Interface edits in a nanobody designed against a TACK group aspartyl protease

The starting design is a 116-residue nanobody (VHH), modelled against a largely hydrophobic patch of strands and helices on an aspartyl protease from the TACK group.

Target sequence: MGHVYASVKFANPRDIEEGRREKMVEERALVDTGATFTTVPRSLAKKLALPIMGKVTVRTASGEEALDQSYAYTEASGKSTVAPMLVSDKMDKTLLGVFTLEALGLTVDISTGKLKEAEILLL

Starting design: QLQLVESGGGLVQAGGSLRLSCTASGSVDSSGWFRQGPGKEREFVAYIIVRSGTLYYADSVKGRFTISRDNAKNTLYLQMNSLKSEDTAVYYCAAFVGGDLARLVWGKGTRVTVSS

Residues are numbered sequentially along each chain, not by an antibody scheme. Binder Y47, I49 and Y56 gather around target F99, while binder S52 and T54 hydrogen-bond to target E102. In the binder's CDR3 loop, F96 covers target V82, A83 and P84, A102 meets target Y73, and L104 rests on target Y71. All structures and effects on binding described here are computed, not measured.

The first variant changes binder S to M at position 31 and L to R at position 101, and ranks far better than the start. Neither position holds a steady target contact before or after. Elsewhere, binder E41 gains packing against target K55, binder R42 forms a backbone hydrogen bond with that lysine, and binder I49 reaches target A103, suggesting an indirect effect. Both edits are carried forward.

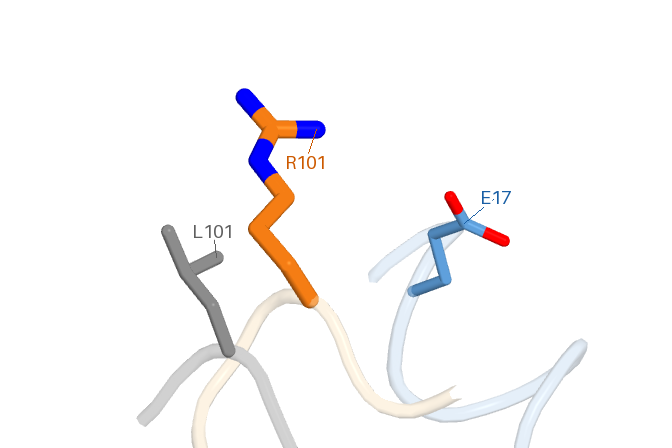
L to R at position 101 with target E17, showing the old side chain in gray, the new in orange and the target in blue. Each close-up shows one of several predicted models, with close polar atoms joined by dashes; the text counts only contacts that most of the models share.

Changing I to E at position 49, R to S at position 51 and F to L at position 96 is predicted to be very harmful. The binder adopts a different pose. Position 49 trades packing on target F99, E102 and A103 for a hydrogen bond to target T36, position 51 leaves target G105, and position 96 moves to target V98 and E102.

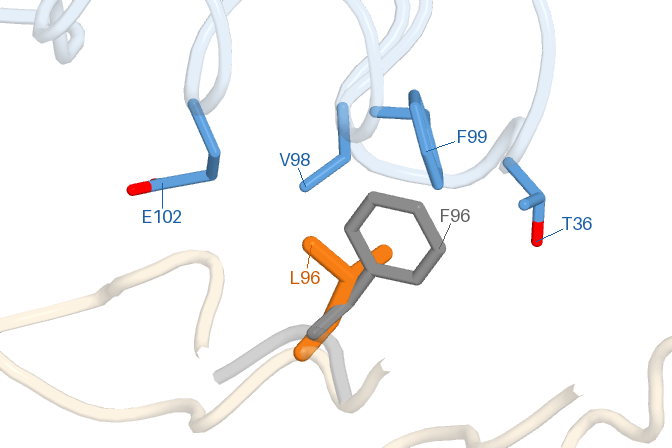
F to L at position 96 near target V98, F99 and E102, with the old binder laid onto the new pose.

A variant with T to R at position 54 and A to W at position 102 ranks far worse. No reliable pose emerges. Binder T54 otherwise hydrogen-bonds to target E102, and binder A102 fits among target P13, I16 and Y73, where tryptophan may be too bulky.

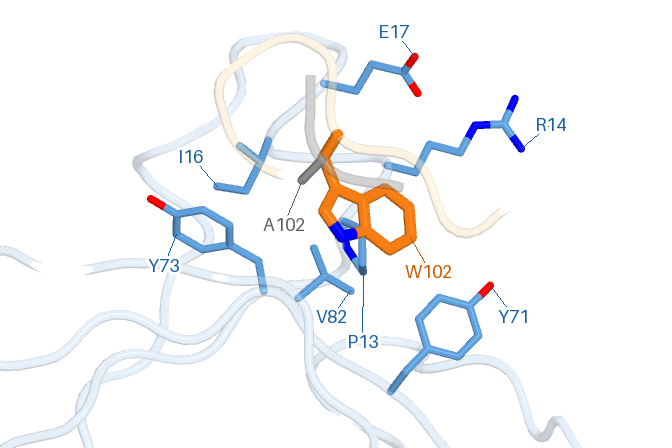
A to W at position 102, laid onto the earlier pose near target P13, I16 and Y73.

Pairing A to V at position 102 with L to I at position 104 gives a much poorer predicted binder. Valine exchanges target P13 for V82, and isoleucine keeps target Y71 but loses M53. Both new side chains branch next to the backbone, which may fit this loop poorly despite their similar chemistry.

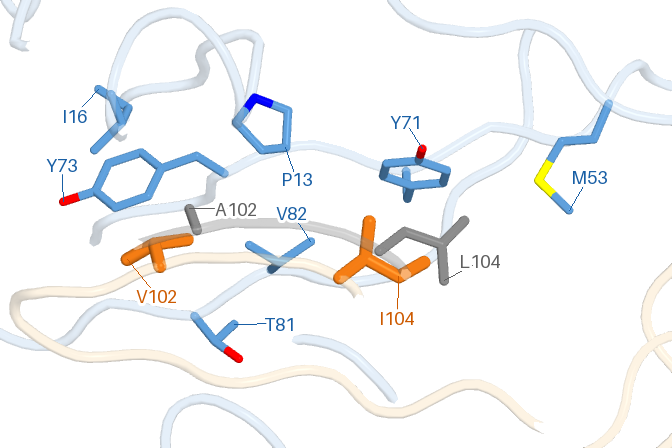
A to V at position 102 and L to I at position 104, with target I16, M53, Y71 and Y73.

The combination of T to I at position 54 and D to K at position 100 is strongly disfavored by the calculation. Isoleucine still touches target E102 but has no hydroxyl to hydrogen-bond with it. Lysine removes the salt bridge to target R21 and brings a like charge nearby. Either change could contribute.

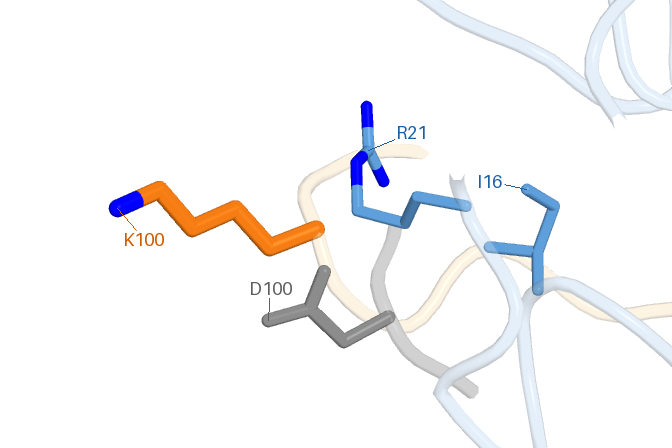
D to K at position 100, with target I16 and R21.

With R to Y at position 101 and L to Y at position 104, the design ranks far worse. Its placement becomes uncertain. Binder R101 has no stable contact to lose, whereas L104 sits against target M53 and Y71, making the latter edit the likelier cause.

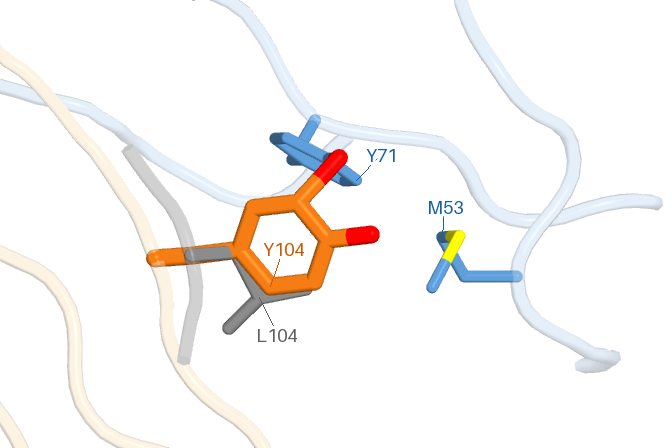
L to Y at position 104, with target M53 and Y71.

Changing R to S at position 51 and F to L at position 96, now with I49 intact, is predicted to be very harmful. The pose shifts, serine loses target G105, and leucine gives up target Y71 and P84 while touching V82 and A83. The pair is therefore costly even without glutamate at position 49, perhaps because the smaller side chains cover less surface.

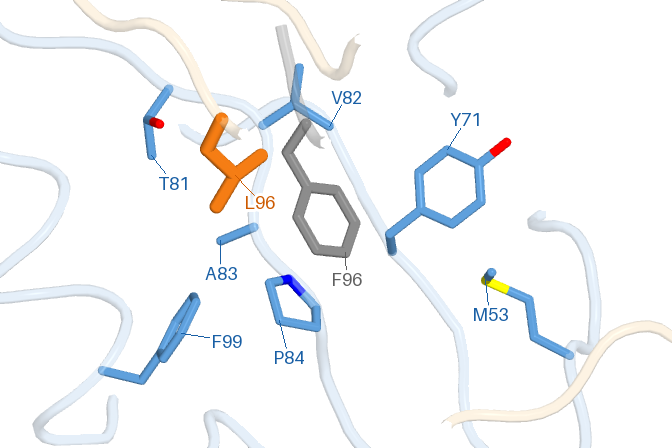
F to L at position 96, with target Y71, V82, A83 and P84.

The variant carrying A to G at position 102 and L to F at position 104 is a much poorer predicted binder. It cannot be placed with confidence. Glycine removes the methyl group facing target P13, I16 and Y73 and may loosen the loop, while phenylalanine may crowd target M53 and Y71.

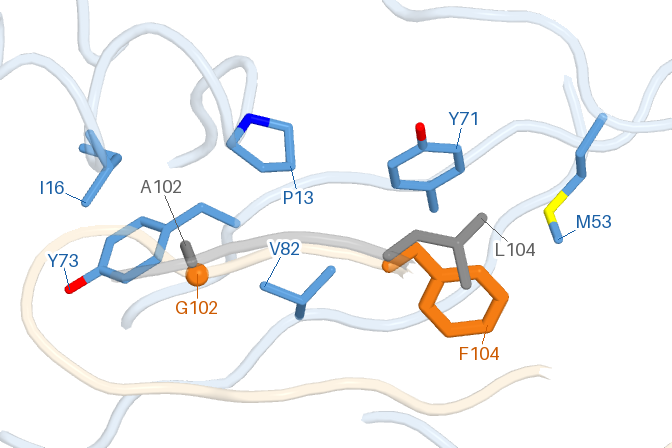
A to G at position 102 and L to F at position 104, laid onto the earlier pose near target I16, M53, Y71 and Y73.

Together, G to Q at position 99 and R to K at position 103 rank far worse. Binder Q99 gains a backbone hydrogen bond to target S80, but K103 loses arginine's salt bridge to target E17 and only grazes target V82. Keeping the positive charge does not preserve the pairing here.

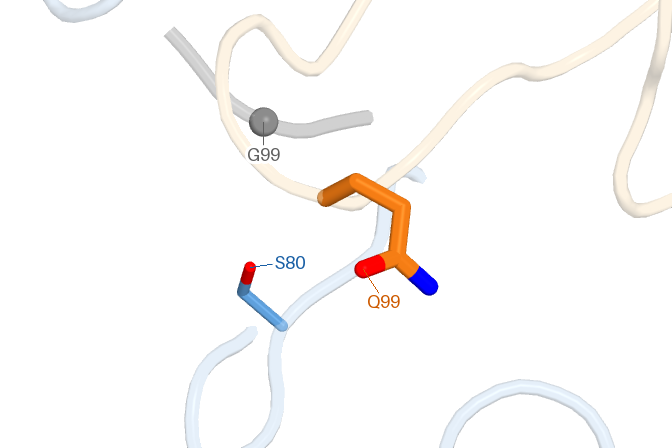
G to Q at position 99, with target S80.

Editing D to S at position 29 and L to R at position 104 is strongly disfavored by the calculation. The complex has no dependable pose. The edits remove the carboxylate at a position that hydrogen-bonds to target T81 and introduce a charge beside target M53 and Y71, which probably prefer a nonpolar partner.

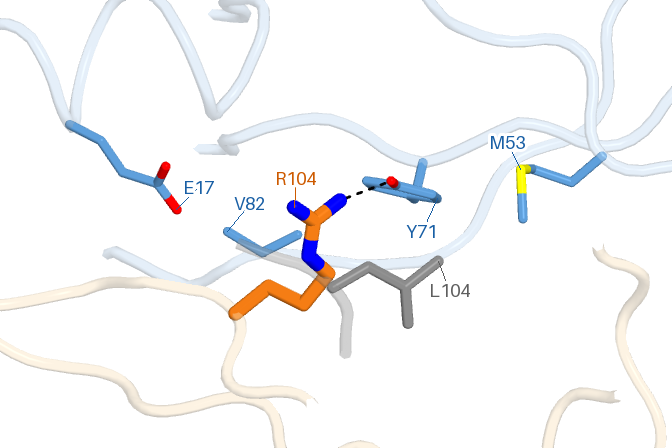
L to R at position 104, with target E17, M53, Y71 and V82.

A variant with Y to F at position 47 and L to W at position 104 ranks far worse. Its pose is again uncertain. Phenylalanine lacks the hydroxyl for hydrogen bonding to target Q69, and tryptophan may overfill leucine's place against target M53 and Y71.

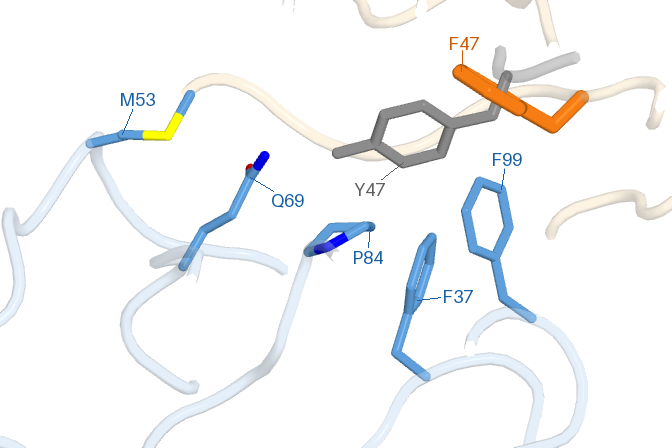
Y to F at position 47, with target F37, Q69, P84 and F99.

Combining Y to V at position 47, R to L at position 101 and A to P at position 102 is predicted to be helpful. Valine keeps only target F99 of tyrosine's partners, and the restored leucine brushes target E17. Proline lies against target I16, E17 and Y73 and may stiffen the loop, though no edit can be credited alone. The hydrogen bond to target Q69 and binder D100's salt bridge to target R21 both disappear, so neither seems essential. All three edits join the best design so far.

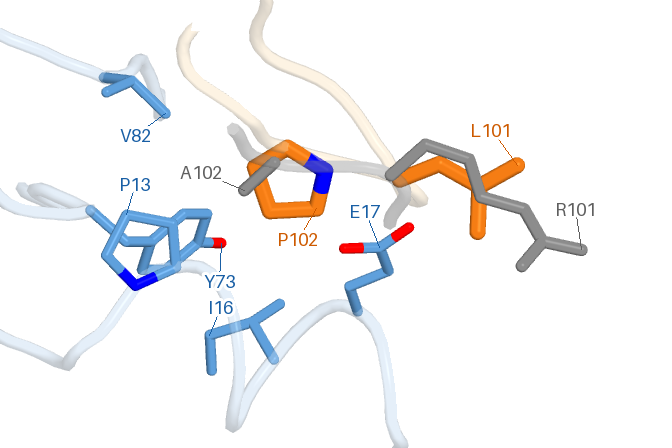
A to P at position 102 and R to L at position 101, with target P13, I16, E17 and Y73.

Changing I to E at position 49, L to T at position 55 and G to L at position 98 gives a much poorer predicted binder. No convincing pose is found. Glutamate would put a negative charge beside target F99 and the acidic E102, while leucine adds bulk where glycine skims target T81 and V82.

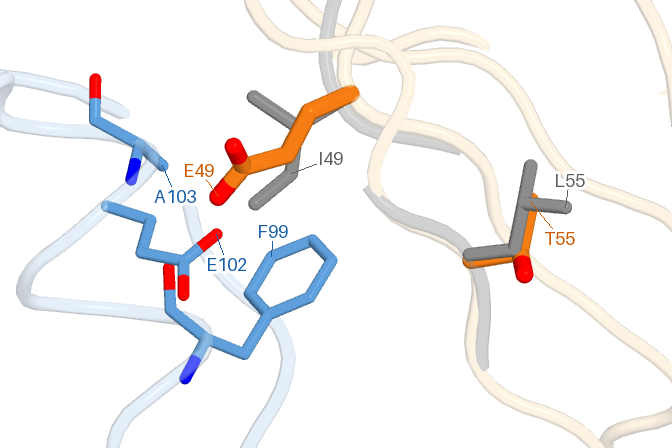
I to E at position 49 and L to T at position 55, laid onto the earlier pose near target F99, E102 and A103.

The pairing of L to T at position 55 with V to A at position 97 ranks better than the best design so far. Position 55 still makes no lasting contact, and position 97 still only grazes target V82. Binder R51 newly reaches target I120, but the edited residues' own contacts do not explain the gain. Both edits are kept, and T55 looks an unlikely cause of the preceding loss.

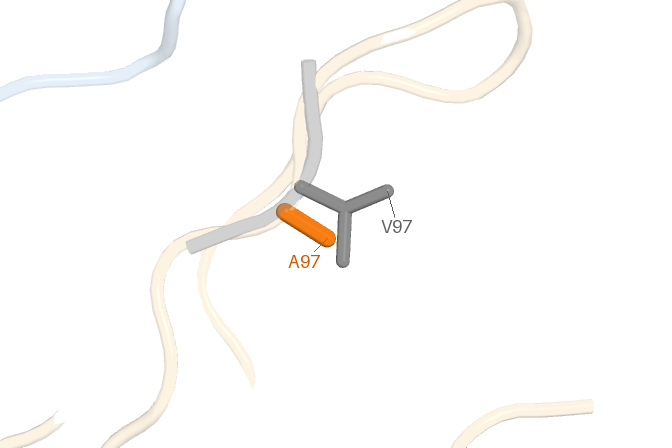
V to A at position 97, with no target residue close enough to draw.

The variant with D to E at position 29 and V to F at position 47 is disfavored by the calculation. Glutamate preserves the hydrogen bond to target T81, and phenylalanine adds target P84 to valine's current partners, F37 and F99. However, binder R51 loses target I120, binder F96 loses target A83, and binder Y56 loses its hydrogen bond to target E102. The larger side chains may disturb the wider fit.

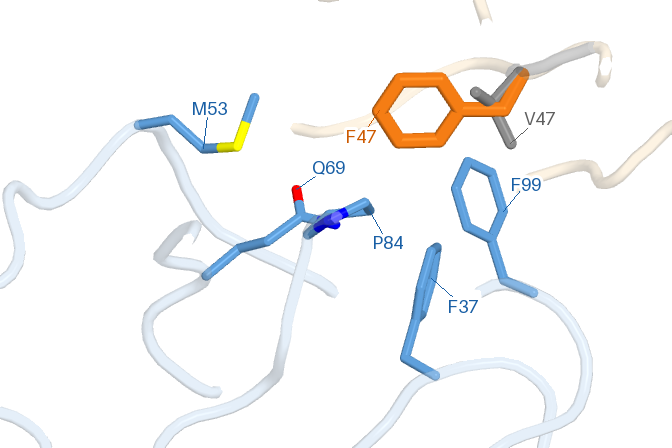
V to F at position 47, with target F37, P84 and F99.

Changing S to P at position 30 and L to Y at position 104 is predicted to be very harmful. The binder has no reliable placement. Proline replaces a serine that lightly touches target F99 and may strain the backbone, while tyrosine again puts a ring at leucine's site beside target M53 and Y71.

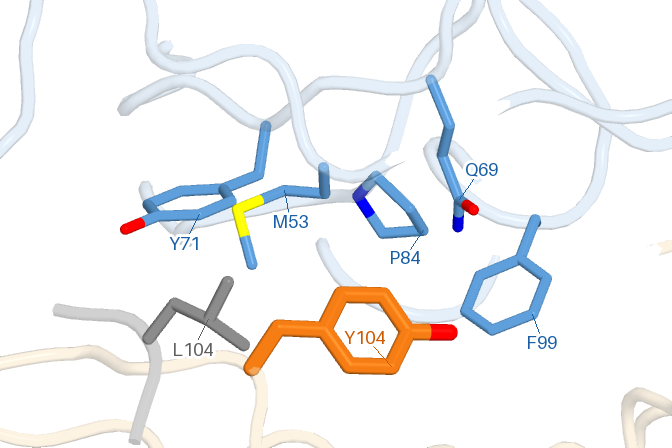
L to Y at position 104, with target M53, Q69 and Y71.

The best design overall ranks far better than the start and has a confidently predicted interface. It carries S to M at position 31, Y to V at position 47, L to T at position 55, V to A at position 97 and A to P at position 102.

Final design: QLQLVESGGGLVQAGGSLRLSCTASGSVDSMGWFRQGPGKEREFVAVIIVRSGTTYYADSVKGRFTISRDNAKNTLYLQMNSLKSEDTAVYYCAAFAGGDLPRLVWGKGTRVTVSS

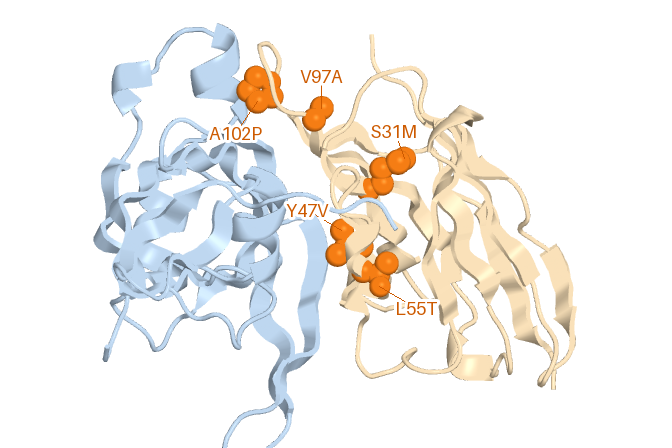
The final complex, with the target in pale blue, the binder in pale orange and side chains that differ from the start as orange spheres.

Against this target, the predictions favor closely fitted hydrophobic side chains: binder V47 and I49 around target F99, binder F96 across target V82 to P84, a compact P102 against target I16 and Y73, and binder L104 on target M53 and Y71. Polar contacts complete the interface, with binder T54 and Y56 hydrogen-bonding to target E102, binder D29 to target T81, and the backbone of binder R42 and F44 to target K55. The long side chain of binder R51 reaches target G105 and I120.

The predictions disfavor variants with an acid at binder position 49, no hydroxyl at 54, smaller residues at both 51 and 96, or glycine, valine or tryptophan at 102. Every variant replacing binder L104 ranks far worse, whether with isoleucine, arginine or an aromatic residue. Because all edits come in combinations, these single-position preferences remain inferences, with keeping leucine at 104 the most consistently supported.